# An antibody against a helix of molybdopterin converting factor

A tyrosine sits on a helix of molybdopterin converting factor, with acidic side chains to one side and a threonine and a serine to the other. This patch and its neighboring loops are the target for an antibody Fv.

Target sequence: MEIQIISFGKISEFIAHQKLEISDISNTDELKAYLETSFPLLSNMKYKLSLNKDIVQENTAISNQDTVGIMPPFSGG

Starting antibody: VH: QVQLQQSDAELVKPGASVKISCKASGYTSTISVTHWAKQKPEQGLEWIGYIFLSSGKAKYNEKFKGKATLTADKSSSTAYMQLNSLTSEDSAVYFCKRSPKDHWGQGTTLTVSS VL: DIQMTQSPASLSVSVGETVTITCRASENIGNQLAWYQQKQGKSPQLLVYAADYLADGVPSRFSGSGSGTQYSLKINSLQSEDFGSYYCQHHLNLLLTFGGGTRLEIK

Every gain, loss and tie below is a computational estimate, as is every structure, and nothing is measured. Each variant makes one or two swaps in the incumbent, the best design so far, and is compared with it. Antibody residues are labelled heavy or light, and the rest belong to the target. Numbering runs sequentially along each chain rather than following an antibody scheme.

## Heavy CDR2 and light CDR3

Q: Heavy F52 rests against target I25, E30 and A33, while light N93 hydrogen bonds to Y34. True or false: heavy F52K with light N93I would cost some binding.

A: True, and the predicted loss is large. No reliable pose emerges, so there are no new contacts to read. Putting a charge in place of a packed ring could be costly, as could removing the hydrogen bond, but the effects cannot be separated.

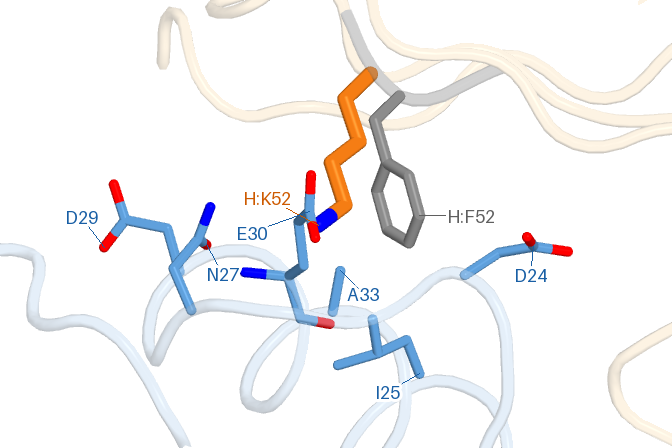
Heavy F52K is laid onto the earlier pose near target I25, E30 and A33, with the old side chain gray, the new one orange and target residues blue. Only one of the repeated predictions is pictured each time, with dashes for its possible hydrogen bonds; the text goes by what most predictions agree on, which may be fewer bonds.

Q: Light H91 hydrogen bonds to the backbone of target T37 and leans on S38. Does light H91T improve or worsen binding?

A: It improves predicted binding, and this variant becomes the incumbent. Light T91 hydrogen bonds with S38, with the backbones of both residues taking part. Light Q32 and the light N93 backbone also gain bonds to S38, and light Q32 reaches F39, although some heavy chain contacts disappear. The smaller side chain may let the light chain settle around the end of the helix.

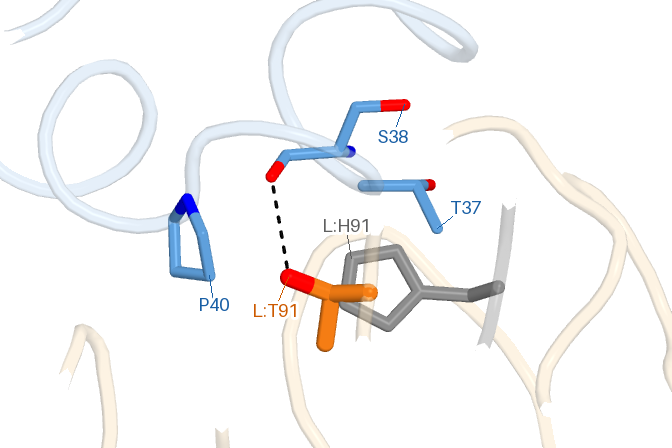
Light H91T is shown beside target T37, S38 and P40.

Q: Light Y53 lies against target L41, and light T91 bonds to S38. Would light Y53D with light T91I count as affinity maturation?

A: No, predicted affinity stays flat, and the incumbent stands. Light D53 only grazes L41, while light I91 rests on T37 without the bonds to S38. Light Y49 picks up L41, which may partly compensate.

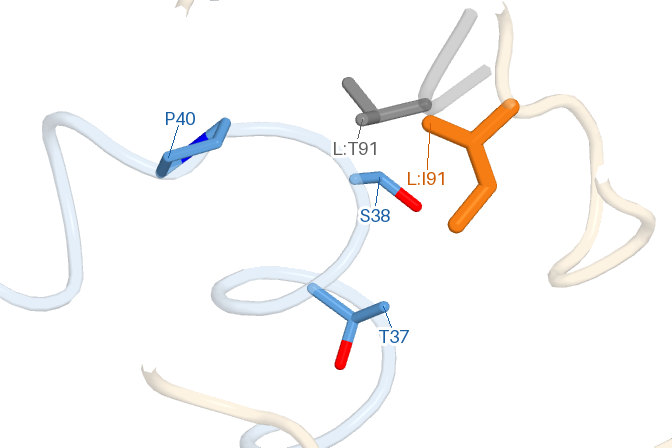
Light T91I is shown with target T37, S38 and P40.

## The edges at target L41 and D29

Q: Light Y53 contacts target L41. Does binding survive light Y53H intact?

A: Yes, it is predicted to remain intact, though a tie leaves the incumbent in place. Histidine also lies against L41, suggesting that either ring serves.

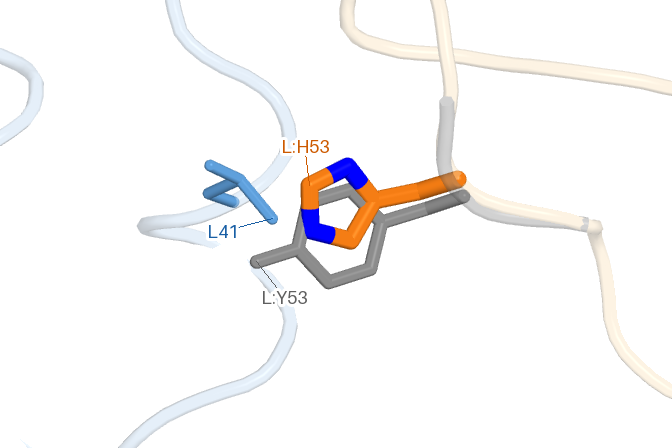
Light Y53H is shown next to target L41.

Q: Light Y49, a framework residue, sits against target P40 and hydrogen bonds to N44. Hypothetically, would light Y49L make binding worse or better?

A: Neither, by the prediction, and the swap is set aside. Leucine gives up the bond but touches both P40 and L41, plausibly an even trade on this nonpolar stretch.

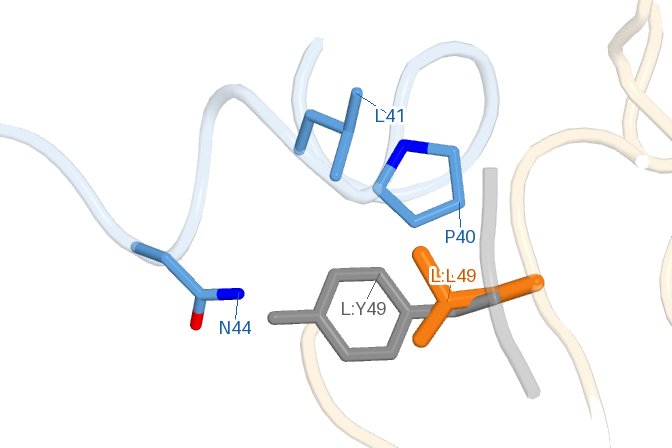
Light Y49L is shown with target P40, L41 and N44.

Q: Heavy I31 touches target D29 and A33, and light Y53 touches L41. True or false: heavy I31S with light Y53H would weaken binding.

A: False; predicted binding is retained, and the incumbent stays. Heavy S31 keeps only D29, and light H53 keeps L41. Since light Y53H is neutral alone, bulk at heavy 31 seems dispensable.

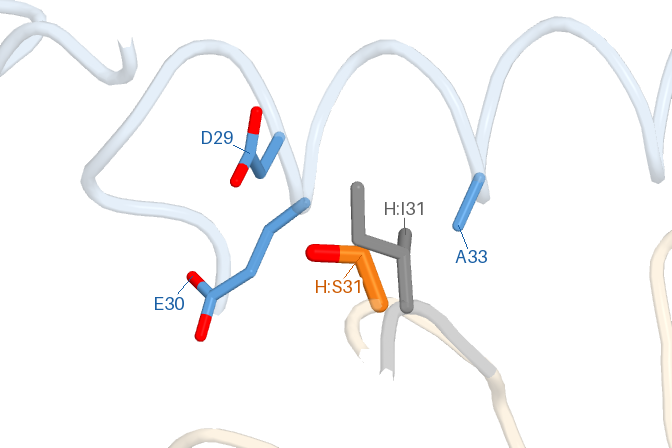
Heavy I31S is shown near target D29, E30 and A33.

## The heavy chain at target T37 and E30

Q: Heavy S99, in CDR3, nestles against target T37 and hydrogen bonds to it. Can you tell whether heavy S99Q helps or hurts?

A: It hurts predicted binding and is dropped. Glutamine still touches T37 but makes no bond. Other contacts come and go, with heavy Y50 losing its bond to D24 and heavy S55 its bond to E30. The longer side chain probably fits poorly where a short hydroxyl reaches.

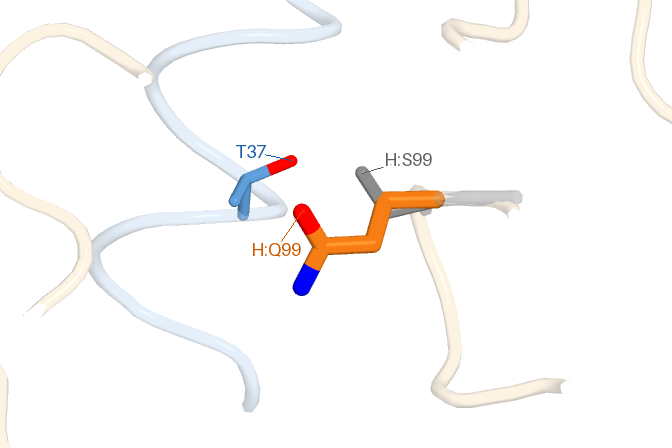
Heavy S99Q is shown beside target T37.

Q: Heavy I31 meets target D29 and A33. Heavy K57 lies along D24, hydrogen bonds to S26 and forms a salt bridge with E30. Would heavy I31S with heavy K57S mature affinity?

A: No, the pair erodes predicted affinity and is not kept. Heavy S31 scarcely reaches D29, heavy S57 finds no lasting partner, and light N93 loses its bonds to Y34 and S38. Because heavy I31S is tolerated earlier, suspicion falls on the lost lysine in this setting, or on shortening both side chains together.

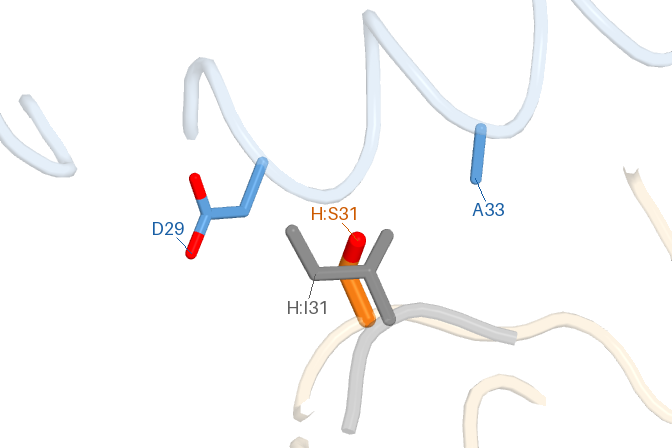
Heavy I31S is shown with target D29 and A33.

Q: Heavy S55 hydrogen bonds to target E30, and heavy K57 engages D24, S26 and E30. Does binding come through heavy S55A with heavy K57R intact?

A: Yes, modelled binding holds, with no change of incumbent. Alanine cannot make the serine's bond, and some light chain bonds vanish too. Arginine keeps the salt bridge and the S26 bond and also bonds to the D24 backbone, which may offset those losses.

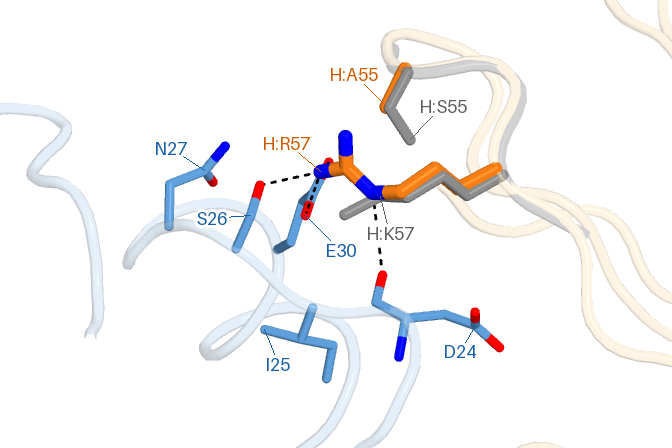
Heavy K57R and S55A are shown around target D24, S26 and E30.

Q: Heavy S55 bonds to target E30, while light Y49 meets P40 and N44. Would heavy S55L with light Y49L make a worse binder or a better one?

A: A worse one, as computed, so both are discarded. The pose shifts, leaving heavy L55 brushing N27 and light L49 on P40, and hydrogen bonds to D24, T37 and S38 are lost. Light Y49L is neutral alone and alanine is tolerated at heavy 55, so leucine's bulk at heavy 55 is the likelier cause.

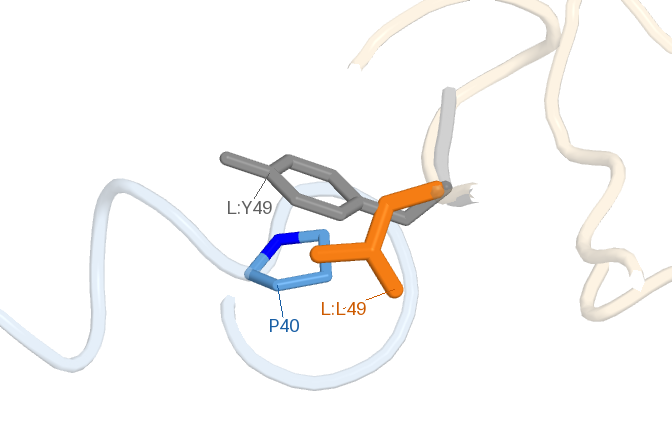
Light Y49L is shown near target P40, with the old binder laid onto the new pose.

## The helix face and its flanks

Q: Light L94 sits against target Y34 and T37. True or false: light L94Y would cost the antibody some binding.

A: True; predicted binding falls sharply, and the swap is rejected. The variant has no dependable pose to inspect. Tyrosine may simply be too large and rigid for the space leucine fills.

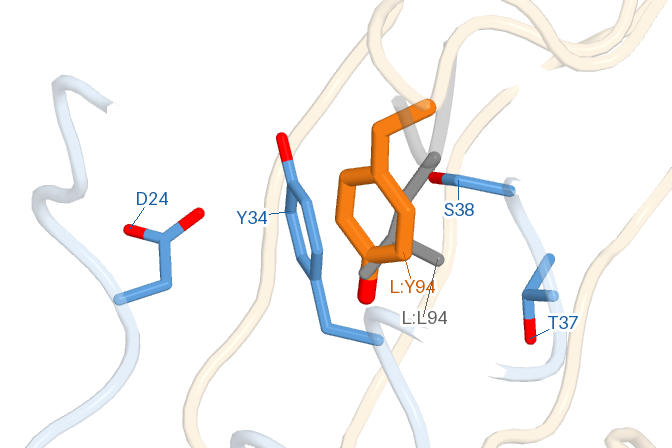
Light L94Y is shown with target D24, Y34, T37 and S38.

Q: Heavy V33, in CDR1, only just reaches target A33. Does heavy V33I strengthen or weaken binding?

A: It strengthens predicted binding, giving a new incumbent. Isoleucine makes real contact with A33, although the light N93 backbone loses its bond to S38. The extra carbon likely closes a small nonpolar gap while preserving valine's branched shape.

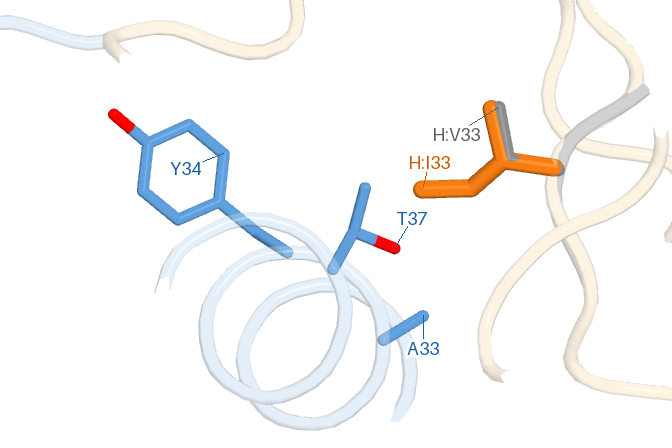
Heavy V33I is shown beside target A33, Y34 and T37.

Q: Heavy K57 still engages target D24, S26 and E30, whereas light L92 has no consistent contact. Would heavy K57S with light L92R be an affinity-maturing change?

A: Yes, predicted affinity rises, and both swaps join the incumbent. Heavy S57 tucks against D24 and bonds to its backbone, while light R92 bonds to S38 through its own backbone. Arginine's charge might suit this acidic site, but it makes no salt bridge. Neither swap can take the credit alone, and the earlier loss with heavy K57S suggests that its surroundings matter.

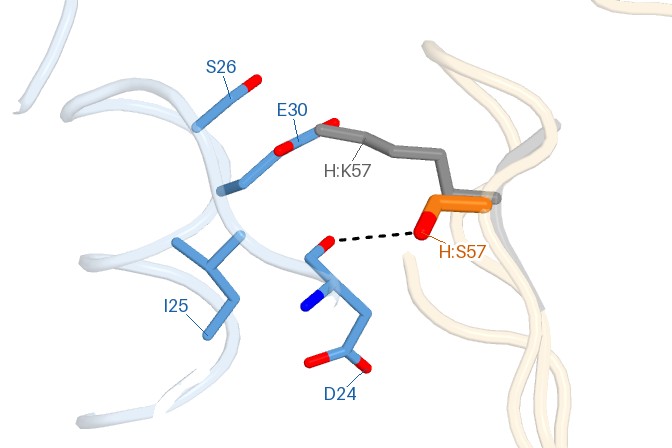
Heavy K57S is shown with target D24, I25, S26 and E30.

Q: Heavy S99 retains its contact and hydrogen bond with target T37. Does binding survive heavy S99N intact?

A: No, it is predicted to weaken, so serine stays. Asparagine touches T37 without bonding, and heavy S57 no longer nestles against D24. Both amides lose the same bond, which points to a need for serine's size and geometry.

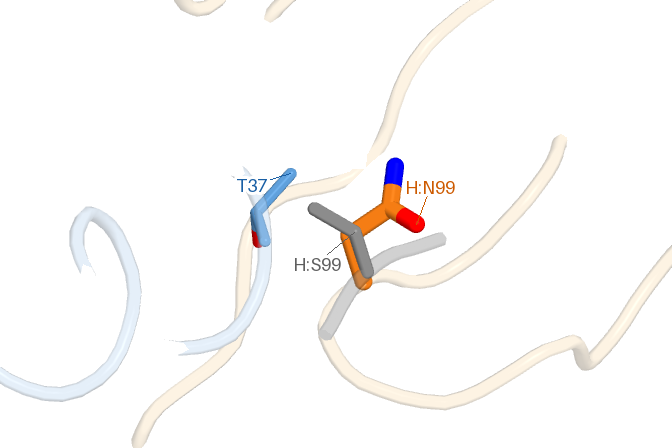
Heavy S99N is shown next to target T37.

## The light chain from target S38 to N44

Q: Light Y53 still rests on target L41. In this incumbent, would light Y53H make binding worse or better?

A: Neither, according to the prediction, and tyrosine remains. Histidine again keeps the L41 contact, which probably explains the tie.

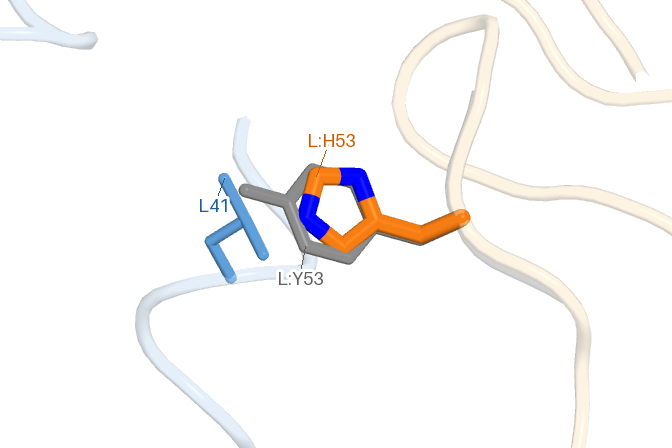
Light Y53H is shown beside target L41.

Q: Heavy I31 touches target D29, and light Y49 touches P40 and bonds to N44. True or false: heavy I31K with light Y49F would sacrifice binding.

A: False; computed binding is about the same, and neither swap is carried forward. Lysine lies against D29 without a salt bridge, phenylalanine covers P40 and L41, and heavy S54 loses a bond to E30. As with leucine at light 49, nonpolar contact seems able to replace the N44 bond.

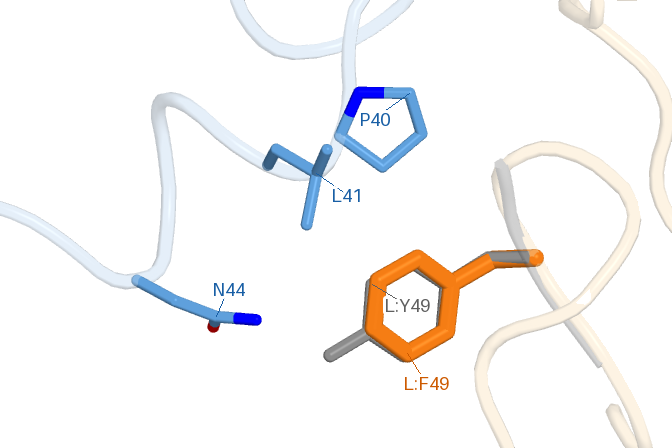
Light Y49F is shown with target P40, L41 and N44.

Q: Light T91 touches and hydrogen bonds with target S38, and the light R92 backbone bonds to it too. Can you tell whether light T91R with light R92S improves or worsens binding?

A: It worsens predicted binding, and the incumbent holds. Light R91 merely skims T37, S38 and P40, light S92 has no stable contact, and heavy S57 loses its bond to D24. A long side chain at light 91 may unseat the loop, though either swap could contribute.

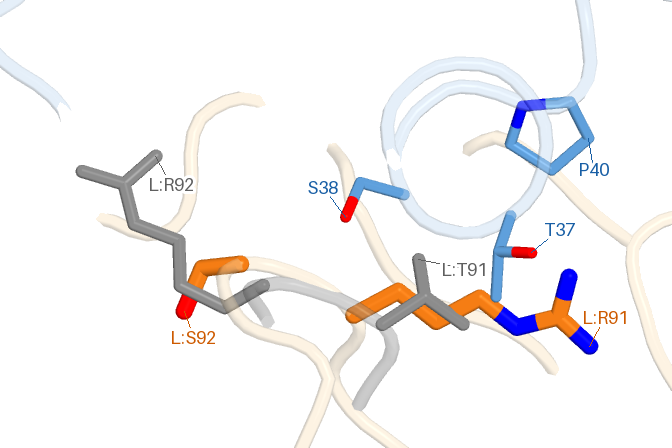
Light T91R and R92S are shown near target T37, S38 and P40.

## What this target wants

The best design overall carries heavy V33I and K57S with light H91T and L92R. It is predicted to bind far better than the start, with a confidently modelled interface.

Final antibody: VH: QVQLQQSDAELVKPGASVKISCKASGYTSTISITHWAKQKPEQGLEWIGYIFLSSGSAKYNEKFKGKATLTADKSSSTAYMQLNSLTSEDSAVYFCKRSPKDHWGQGTTLTVSS VL: DIQMTQSPASLSVSVGETVTITCRASENIGNQLAWYQQKQGKSPQLLVYAADYLADGVPSRFSGSGSGTQYSLKINSLQSEDFGSYYCQHTRNLLLTFGGGTRLEIK

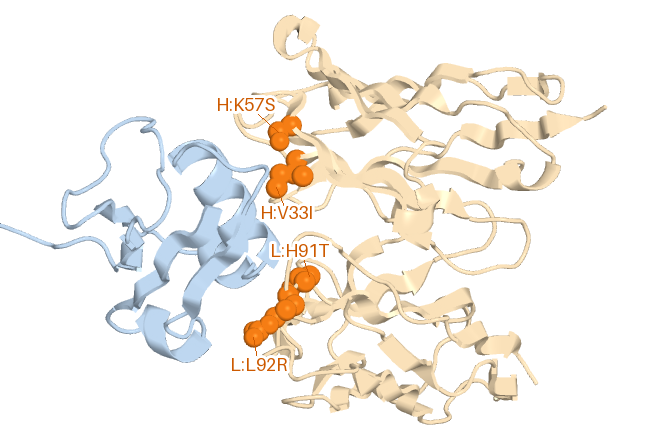
The final complex shows the target in pale blue and the antibody in pale orange, with side chains that differ from the start as orange spheres.

The predictions favor a close fit along the helix: isoleucine at heavy 33 against A33, serine at heavy 99 bonding to T37, and leucine at light 94 against Y34 and T37. Around S38, they favor a compact, branched residue at light 91, with hydrogen bonds from light T91, light Q32 and the light R92 backbone.

At the acidic D24 and E30, the favored design offers the rings of heavy Y50 and F52 and small hydroxyl side chains at heavy 54, 55 and 57, the last favored only in the company of light R92. The edges are more forgiving, with several side chains tolerated at heavy 31, light 49 and light 53.

The predictions argue against amides at heavy 99 and tyrosine at light 94. Less certainly, since these come from paired swaps, they also discourage lysine at heavy 52, leucine at heavy 55, arginine at light 91 and isoleucine at light 93.